# Tuning a minibinder against a PAS domain, swap by swap

The target, a PAS domain-containing protein: MEEVCEQLKPILEESEQAIYVYLDDDHKICNKKFASLLGYSSAMEWSEIQESLLDTCVEDDGSRETLVSAYQNAVESFTGSCIDVTWKKKNGNNVKTKLILVPYIYNNHLFALHFVSKD

The starting design, an 87-residue minibinder: SEYSAEVIRVRSKIGILFLKLDIEDLEAAGDDSESVRRLIRKLKREIRKFERLGASEDADKVEEEFREAVQEAIQLSLDAGEAVKAN

In the starting model, the binder's first helix lay along a target helix bearing Val4, Leu8 and Ile11, and against strands bearing Tyr104, Tyr106 and Phe115. Its third helix met the target's Phe78, Pro103 and Ile105. The structures and all effects on binding here are a model's predictions, presumably reasonable but never measured.

Each step changed the best design so far, called the baseline. Swapped residues always belong to the binder, and their contact partners to the target.

## Step 1: D22N + D25L

On the first helix, Asp22 grazed the target's Tyr106, while Asp25 lay against that ring and hydrogen-bonded to it. Computed binding for the pair was far weaker, and the starting design remained the baseline.

The variant had no reliable docked position. Leucine cannot supply Asp25's hydrogen bond, which may have mattered, but the two swaps were not separated.

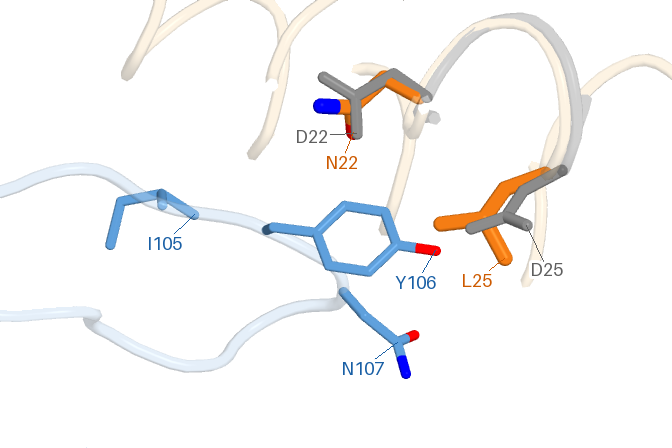
D22N + D25L near target Ile105, Tyr106 and Asn107, with the variant laid onto the earlier pose, old side chains gray, new ones orange and target residues blue. In every panel, a dashed line is a polar contact in that particular model; the description keeps to bonds found in a majority of the models.

## Step 2: I74W

Ile74, on the third helix, rested against the target's Phe78 and Pro103. Per the model, tryptophan moved binding neither up nor down, so it was not kept.

The larger ring retained Phe78 and reached target Ser77 and Ile105, but left Pro103. It seemed to exchange one set of contacts for another of similar worth.

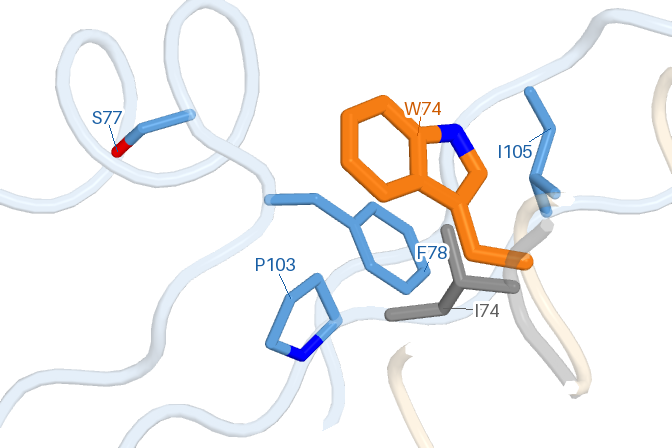
I74W with target Ser77, Phe78, Pro103 and Ile105.

## Step 3: D25Y + E82K

Asp25 hydrogen-bonded to the target's Tyr106, and Glu82, on the third helix, only brushed Asn108. The swaps left the predicted hold about as it was, and the baseline stood.

Tyr25 lay against target Tyr106 and Asn107 and hydrogen-bonded to the latter, while Lys82 found no lasting partner. Position 25 apparently could do without a negative charge when another polar group was present.

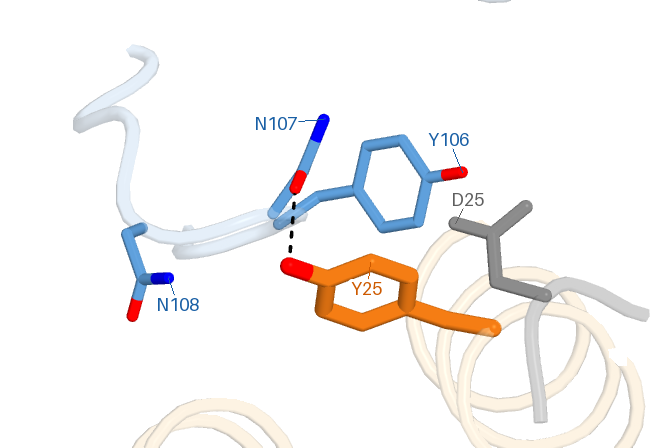
D25Y with target Tyr106, Asn107 and Asn108.

## Step 4: V10N + F18M

On the first helix, Val10 touched the target's Ser15, and Phe18 sat among Val4, Leu8, Tyr104, Tyr106 and Phe111. Computed binding was essentially unaltered, and neither swap was kept.

Met18 held on to target Val4 and both tyrosines but lost Leu8 and Phe111. Asn10 hydrogen-bonded to Ser15 and Gln17 and touched Ile19. Methionine may have been an adequate nonpolar filler, or the new bonds may have offset a loss.

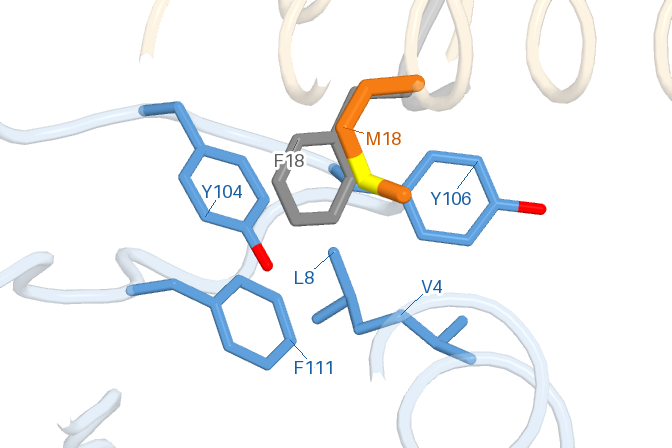
F18M with target Val4, Leu8, Tyr104, Tyr106 and Phe111.

## Step 5: V10S

This swap changed only Val10, the neighbor of the target's Ser15. Modelled binding stayed level with the baseline, which was retained.

Ser10 touched target Phe115 instead, and the salt bridge from binder Arg9 to target Glu14 disappeared. Neither that bridge nor valine's nonpolar surface seemed essential.

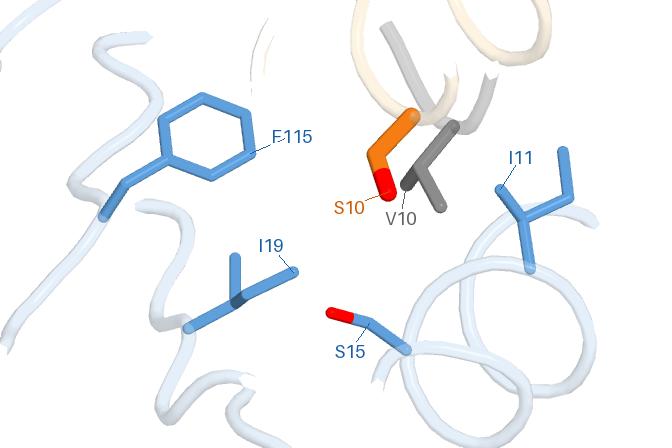
V10S with target Ile11, Ser15, Ile19 and Phe115.

## Step 6: E6Y

Glu6, early in the first helix, lay against the target's Ser15 and Glu16, hydrogen-bonding to Ser15 and to the Glu16 backbone. Tyrosine left the predicted grip much the same and was not adopted.

Tyr6 covered the same residues and hydrogen-bonded to the backbone from Glu14 to Glu16. This polar edge apparently accepted either side chain.

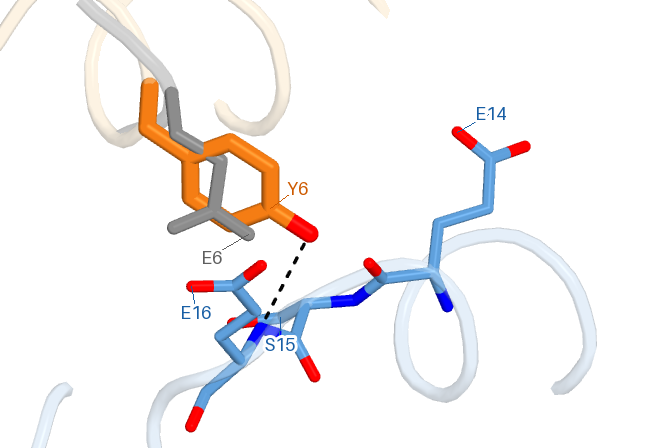
E6Y with target Glu14, Ser15 and Glu16.

## Step 7: R11K + I74R

Arg11, on the first helix, leaned on the target's Val102 and Phe115, and its backbone hydrogen-bonded to Tyr104. Ile74 touched Phe78 and Pro103. The computed result was weaker binding, so the pair was dropped.

Lys11 contacted target Val102 and Tyr104 and hydrogen-bonded to the Pro103 backbone. Arg74 lay against Phe78 and Ile105, where its charge plausibly suited the nonpolar surroundings poorly, though this step alone could not assign the loss.

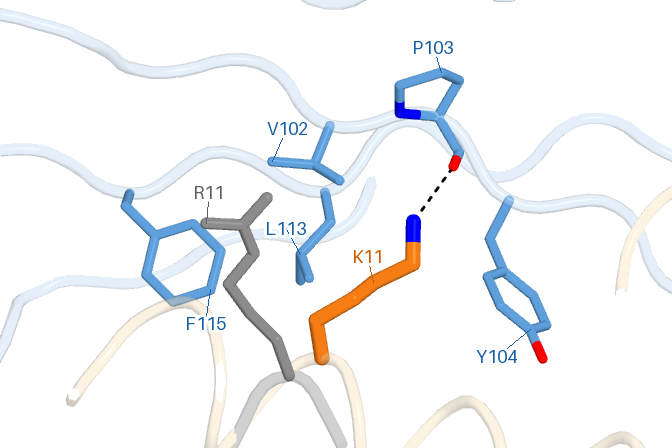
R11K with target Val102, Pro103, Tyr104, Leu113 and Phe115.

## Step 8: R11K

Here Arg11, beside the target's Val102 and Phe115, became lysine on its own. Per the model, binding neither rose nor fell, and the baseline stood.

Lys11 touched target Val102 and Tyr104, so either long, basic side chain seemed to serve. That pointed to I74R, alone or in combination, as the trouble in step 7.

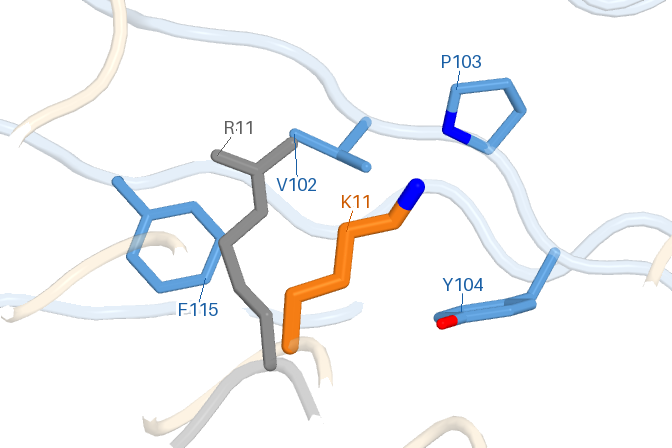
R11K with target Val102, Pro103, Tyr104 and Phe115.

## Step 9: D22I

Asp22 made only glancing contact with the target's Tyr106. Isoleucine tightened the predicted hold, and this variant became the baseline.

Ile22 settled against Tyr106, probably a better neighbor for an aromatic ring than a carboxylate had been. Elsewhere, binder Ile14 gained target Phe115, while binder Arg11 lost its links to Val102 and Tyr104, so the benefit may not have been purely local.

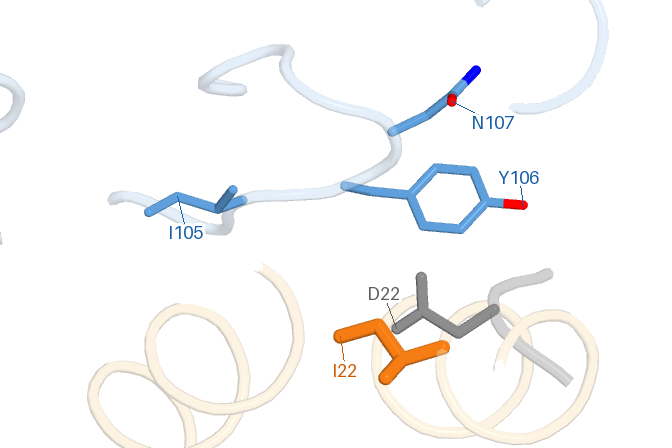
D22I with target Ile105, Tyr106 and Asn107.

## Step 10: L21H + L78M

Leu21, on the first helix, spanned the target's Val4 and Tyr106, while Leu78, on the third, touched Phe78 and Ile105. Computed binding was weaker, and the D22I baseline stayed.

His21 kept its neighbors, reached target Glu3 and hydrogen-bonded to Gln7, while Met78 lost Ile105. The added bond may not have repaid the cost of putting a polar ring beside Val4, but either swap could have contributed.

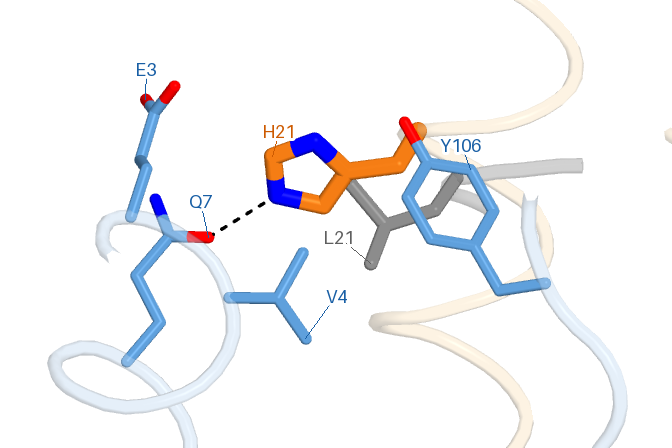
L21H with target Glu3, Val4, Gln7 and Tyr106.

## Step 11: V10H + L21V

In the baseline, Val10 touched the target's Glu14 and Ser15, and Leu21 touched Val4 and Tyr106. Predicted binding moved sharply downward, and both swaps were discarded.

The model could not place this variant with confidence. Valine is shorter than leucine and less suited to helices, which may have hurt at position 21, though histidine could also have crowded position 10.

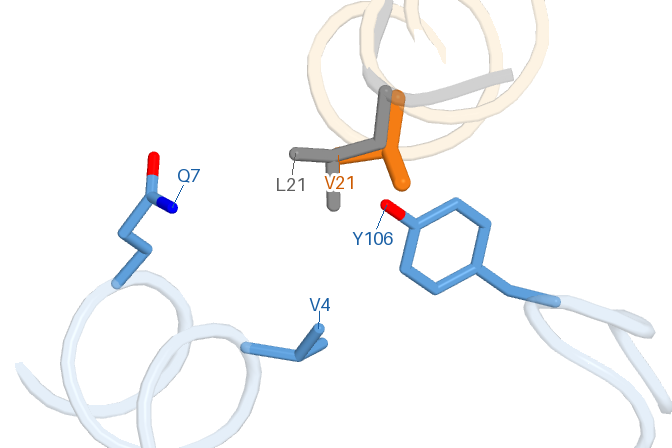
L21V near target Val4, Gln7 and Tyr106, with the variant laid onto the earlier pose.

## Step 12: K13H + D25V

Lys13, on the first helix, formed a salt bridge with the target's Glu14, and Asp25 hydrogen-bonded to Tyr106. The pair left the modelled hold far looser and was set aside.

No dependable complex emerged. Mostly neutral histidine would weaken the bridge, and valine's side chain cannot hydrogen-bond. The result echoed step 1, but again position 25 had not changed alone.

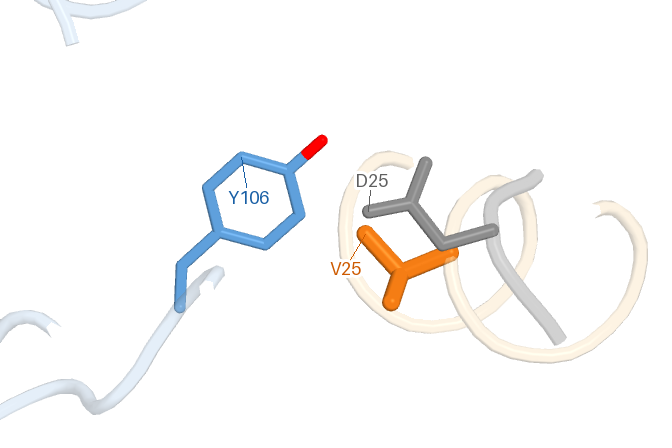
D25V near target Tyr106, with the variant laid onto the earlier pose.

## Step 13: G15S + I74L

Gly15, on the first helix, skimmed the target's Tyr104, and Ile74 now touched Phe78, Val102 and Pro103. Computed binding was about the same, so the baseline was kept.

Ser15 of the binder remained marginal, while Leu74 lay against target Phe78 and Ile105. Together with the tryptophan result, this suggested that nonpolar character mattered more than exact shape at position 74.

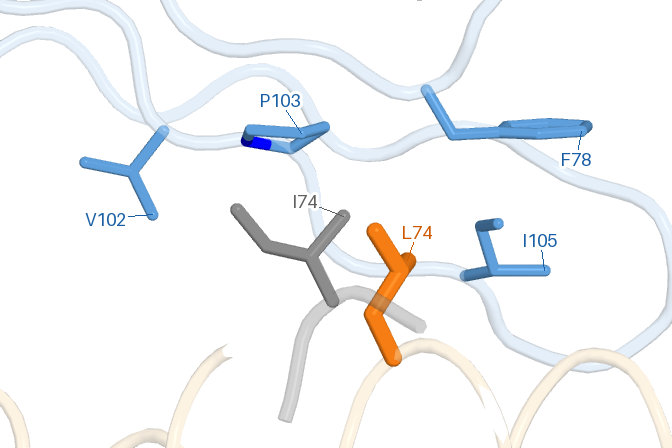
I74L with target Phe78, Val102, Pro103 and Ile105.

## Step 14: E57F

Glu57 sat in a binder loop with no persistent target contact. Per the model, phenylalanine sent binding far downward, and it was not kept.

Phe57 made no stable contact either, and binder Ile14 lost target Phe115. The contacts did not explain so large a drop, though an effect on the binder's own fold was possible.

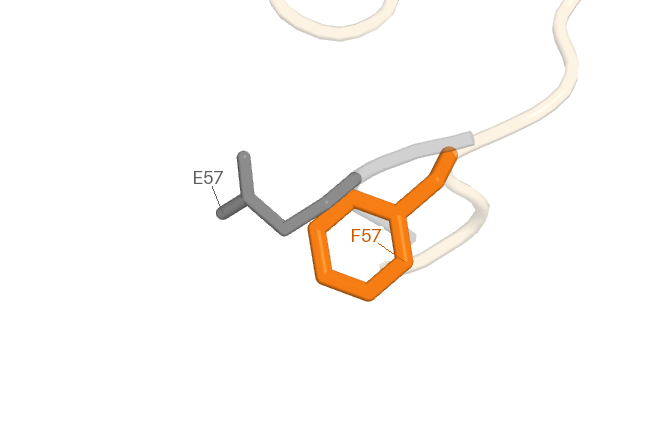
E57F, with no target residue close enough to be drawn.

## Step 15: L78R

Leu78 rested on the target's Phe78 and Ile105. Arginine left the predicted hold roughly unchanged, and the baseline stood.

Arg78 retained target Phe78, perhaps through its long aliphatic stem, and gave up Ile105. Met78 had lost the same contact in step 10, which made L21H the likelier culprit there.

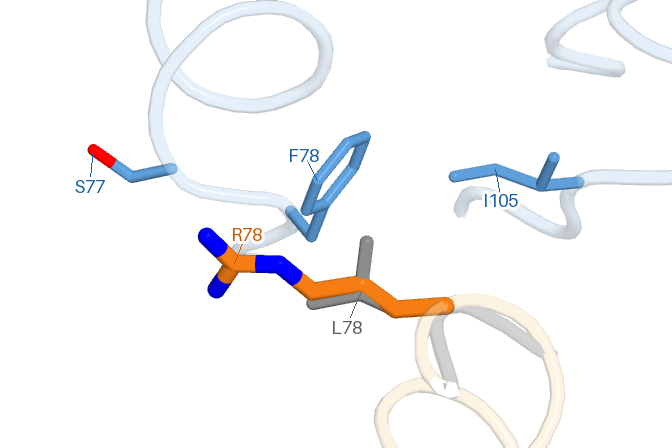
L78R with target Ser77, Phe78 and Ile105.

## Step 16: V10A + F18H

Val10 touched the target's Glu14 and Ser15, while Phe18 filled the hollow lined by Val4, Leu8, Tyr104, Tyr106, Phe111 and Leu113. Computed binding was much weaker, and the pair was dropped.

Ala10 touched target Phe115, and His18 kept only the tyrosines. Since a small serine had been tolerated at position 10, the likelier cause was the smaller, polar ring in a hydrophobic hollow, although F18H was not tested alone.

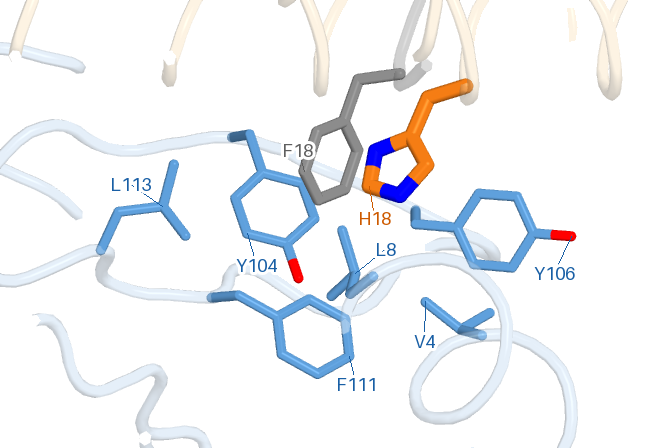
F18H with target Val4, Leu8, Tyr104, Tyr106, Phe111 and Leu113.

## Step 17: D25E + S77N

Asp25 hydrogen-bonded to the target's Tyr106. Ser77, on the binder's third helix, touched Ile105 and hydrogen-bonded to its backbone. Modelled binding moved upward, and both swaps joined D22I in the new baseline.

Glu25 stayed against target Tyr106 and hydrogen-bonded to the Asn107 backbone. Asn77 kept the Ile105 bond and added contact with Tyr104. Each offered more reach while remaining polar, a plausible benefit, but their shares of the gain were unknown.

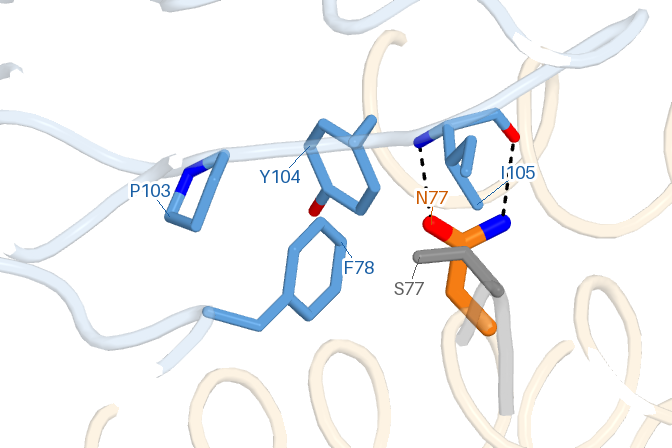
S77N with target Phe78, Pro103, Tyr104 and Ile105.

## Step 18: S4H

Ser4, in the loop before the first helix, hydrogen-bonded to the target's Glu16. Histidine left the predicted grip far looser and was not adopted.

His4 had no lasting partner, and the neighborhood shifted: binder Tyr3 met target Gln17 and Ser117, while binder Val10 and Lys13 lost their close fit against Glu14. The small hydroxyl may have helped position this end of the helix.

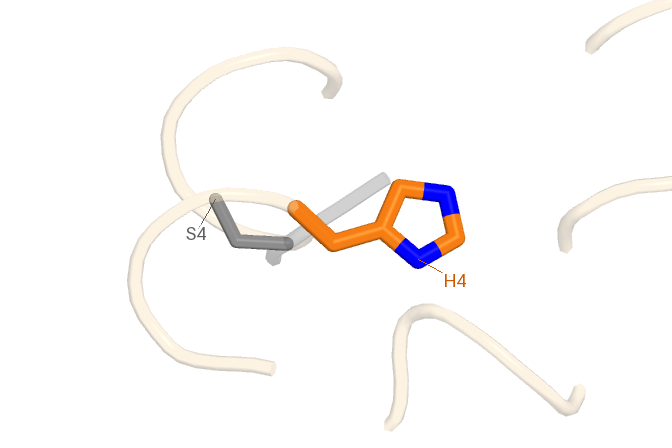
S4H, with the old binder laid onto the new pose and no target residue close enough to be drawn.

## Step 19: I14L + L21P

Ile14, midway along the first helix, nestled among the target's Leu8, Ile11, Leu113 and Phe115, and Leu21 spanned Val4 and Tyr106. Computed binding was far weaker, so the baseline stayed.

The variant had no trustworthy bound position. Proline lacks the backbone hydrogen that a helix needs, making L21P the main suspect, while the effect of I14L remained unknown.

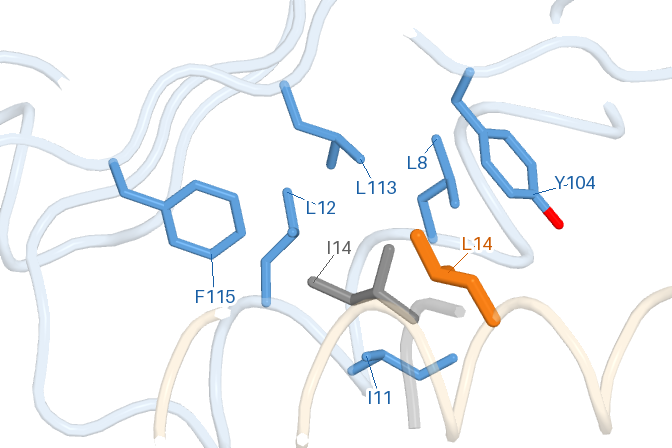
I14L with target Leu8, Ile11, Leu12, Tyr104, Leu113 and Phe115.

## The final design

The best design carried D22I + D25E + S77N: SEYSAEVIRVRSKIGILFLKLIIEELEAAGDDSESVRRLIRKLKREIRKFERLGASEDADKVEEEFREAVQEAIQLNLDAGEAVKAN

It was predicted to bind far better than the start, with a confidently modelled interface. Ile22 was no longer among its clear contacts, which left the mechanism of that gain uncertain.

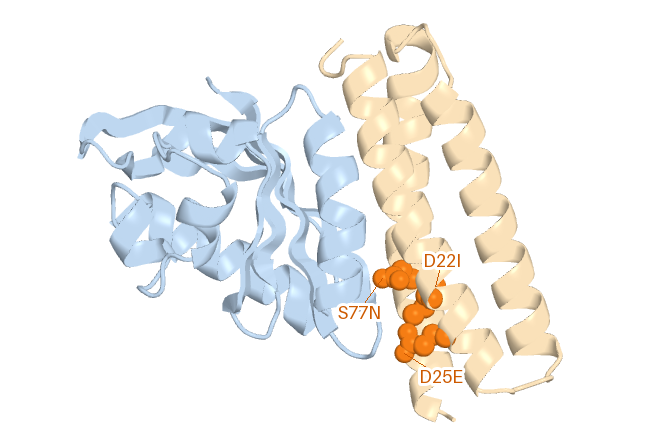
The final complex, with the target pale blue, the binder pale orange and the side chains that differ from the start as orange spheres.

## What this target wants

The predictions favored a nonpolar stripe of binder Ile14, Leu17, Phe18 and Leu21, covering the target's Val4, Leu8, Ile11 and the aromatic strand face around Tyr104 and Tyr106. Position 18 appeared to need a large hydrophobic side chain, and every variant that replaced Leu21 fared worse, though always with a second swap. Isoleucine outperformed aspartate at position 22. On the third helix, position 74 accepted varied hydrophobic shapes against target Phe78.

Around this core, the predictions favored polar side chains able to reach the target's backbone: Glu25 toward Asn107 and Asn77 toward Ile105, adopted as a pair. They also supported keeping Ser4 beside target Glu16 and, less certainly, Lys13 beside Glu14. Binder positions 6, 11 and 78 tolerated some change without gain, as did position 10 with serine or asparagine.

Judging mostly from paired swaps, the model disfavored histidine in the nonpolar stripe, proline within the first helix, purely aliphatic residues at 25 and arginine at 74. It also disfavored phenylalanine at 57, a reminder that a residue away from the interface can still affect predicted binding.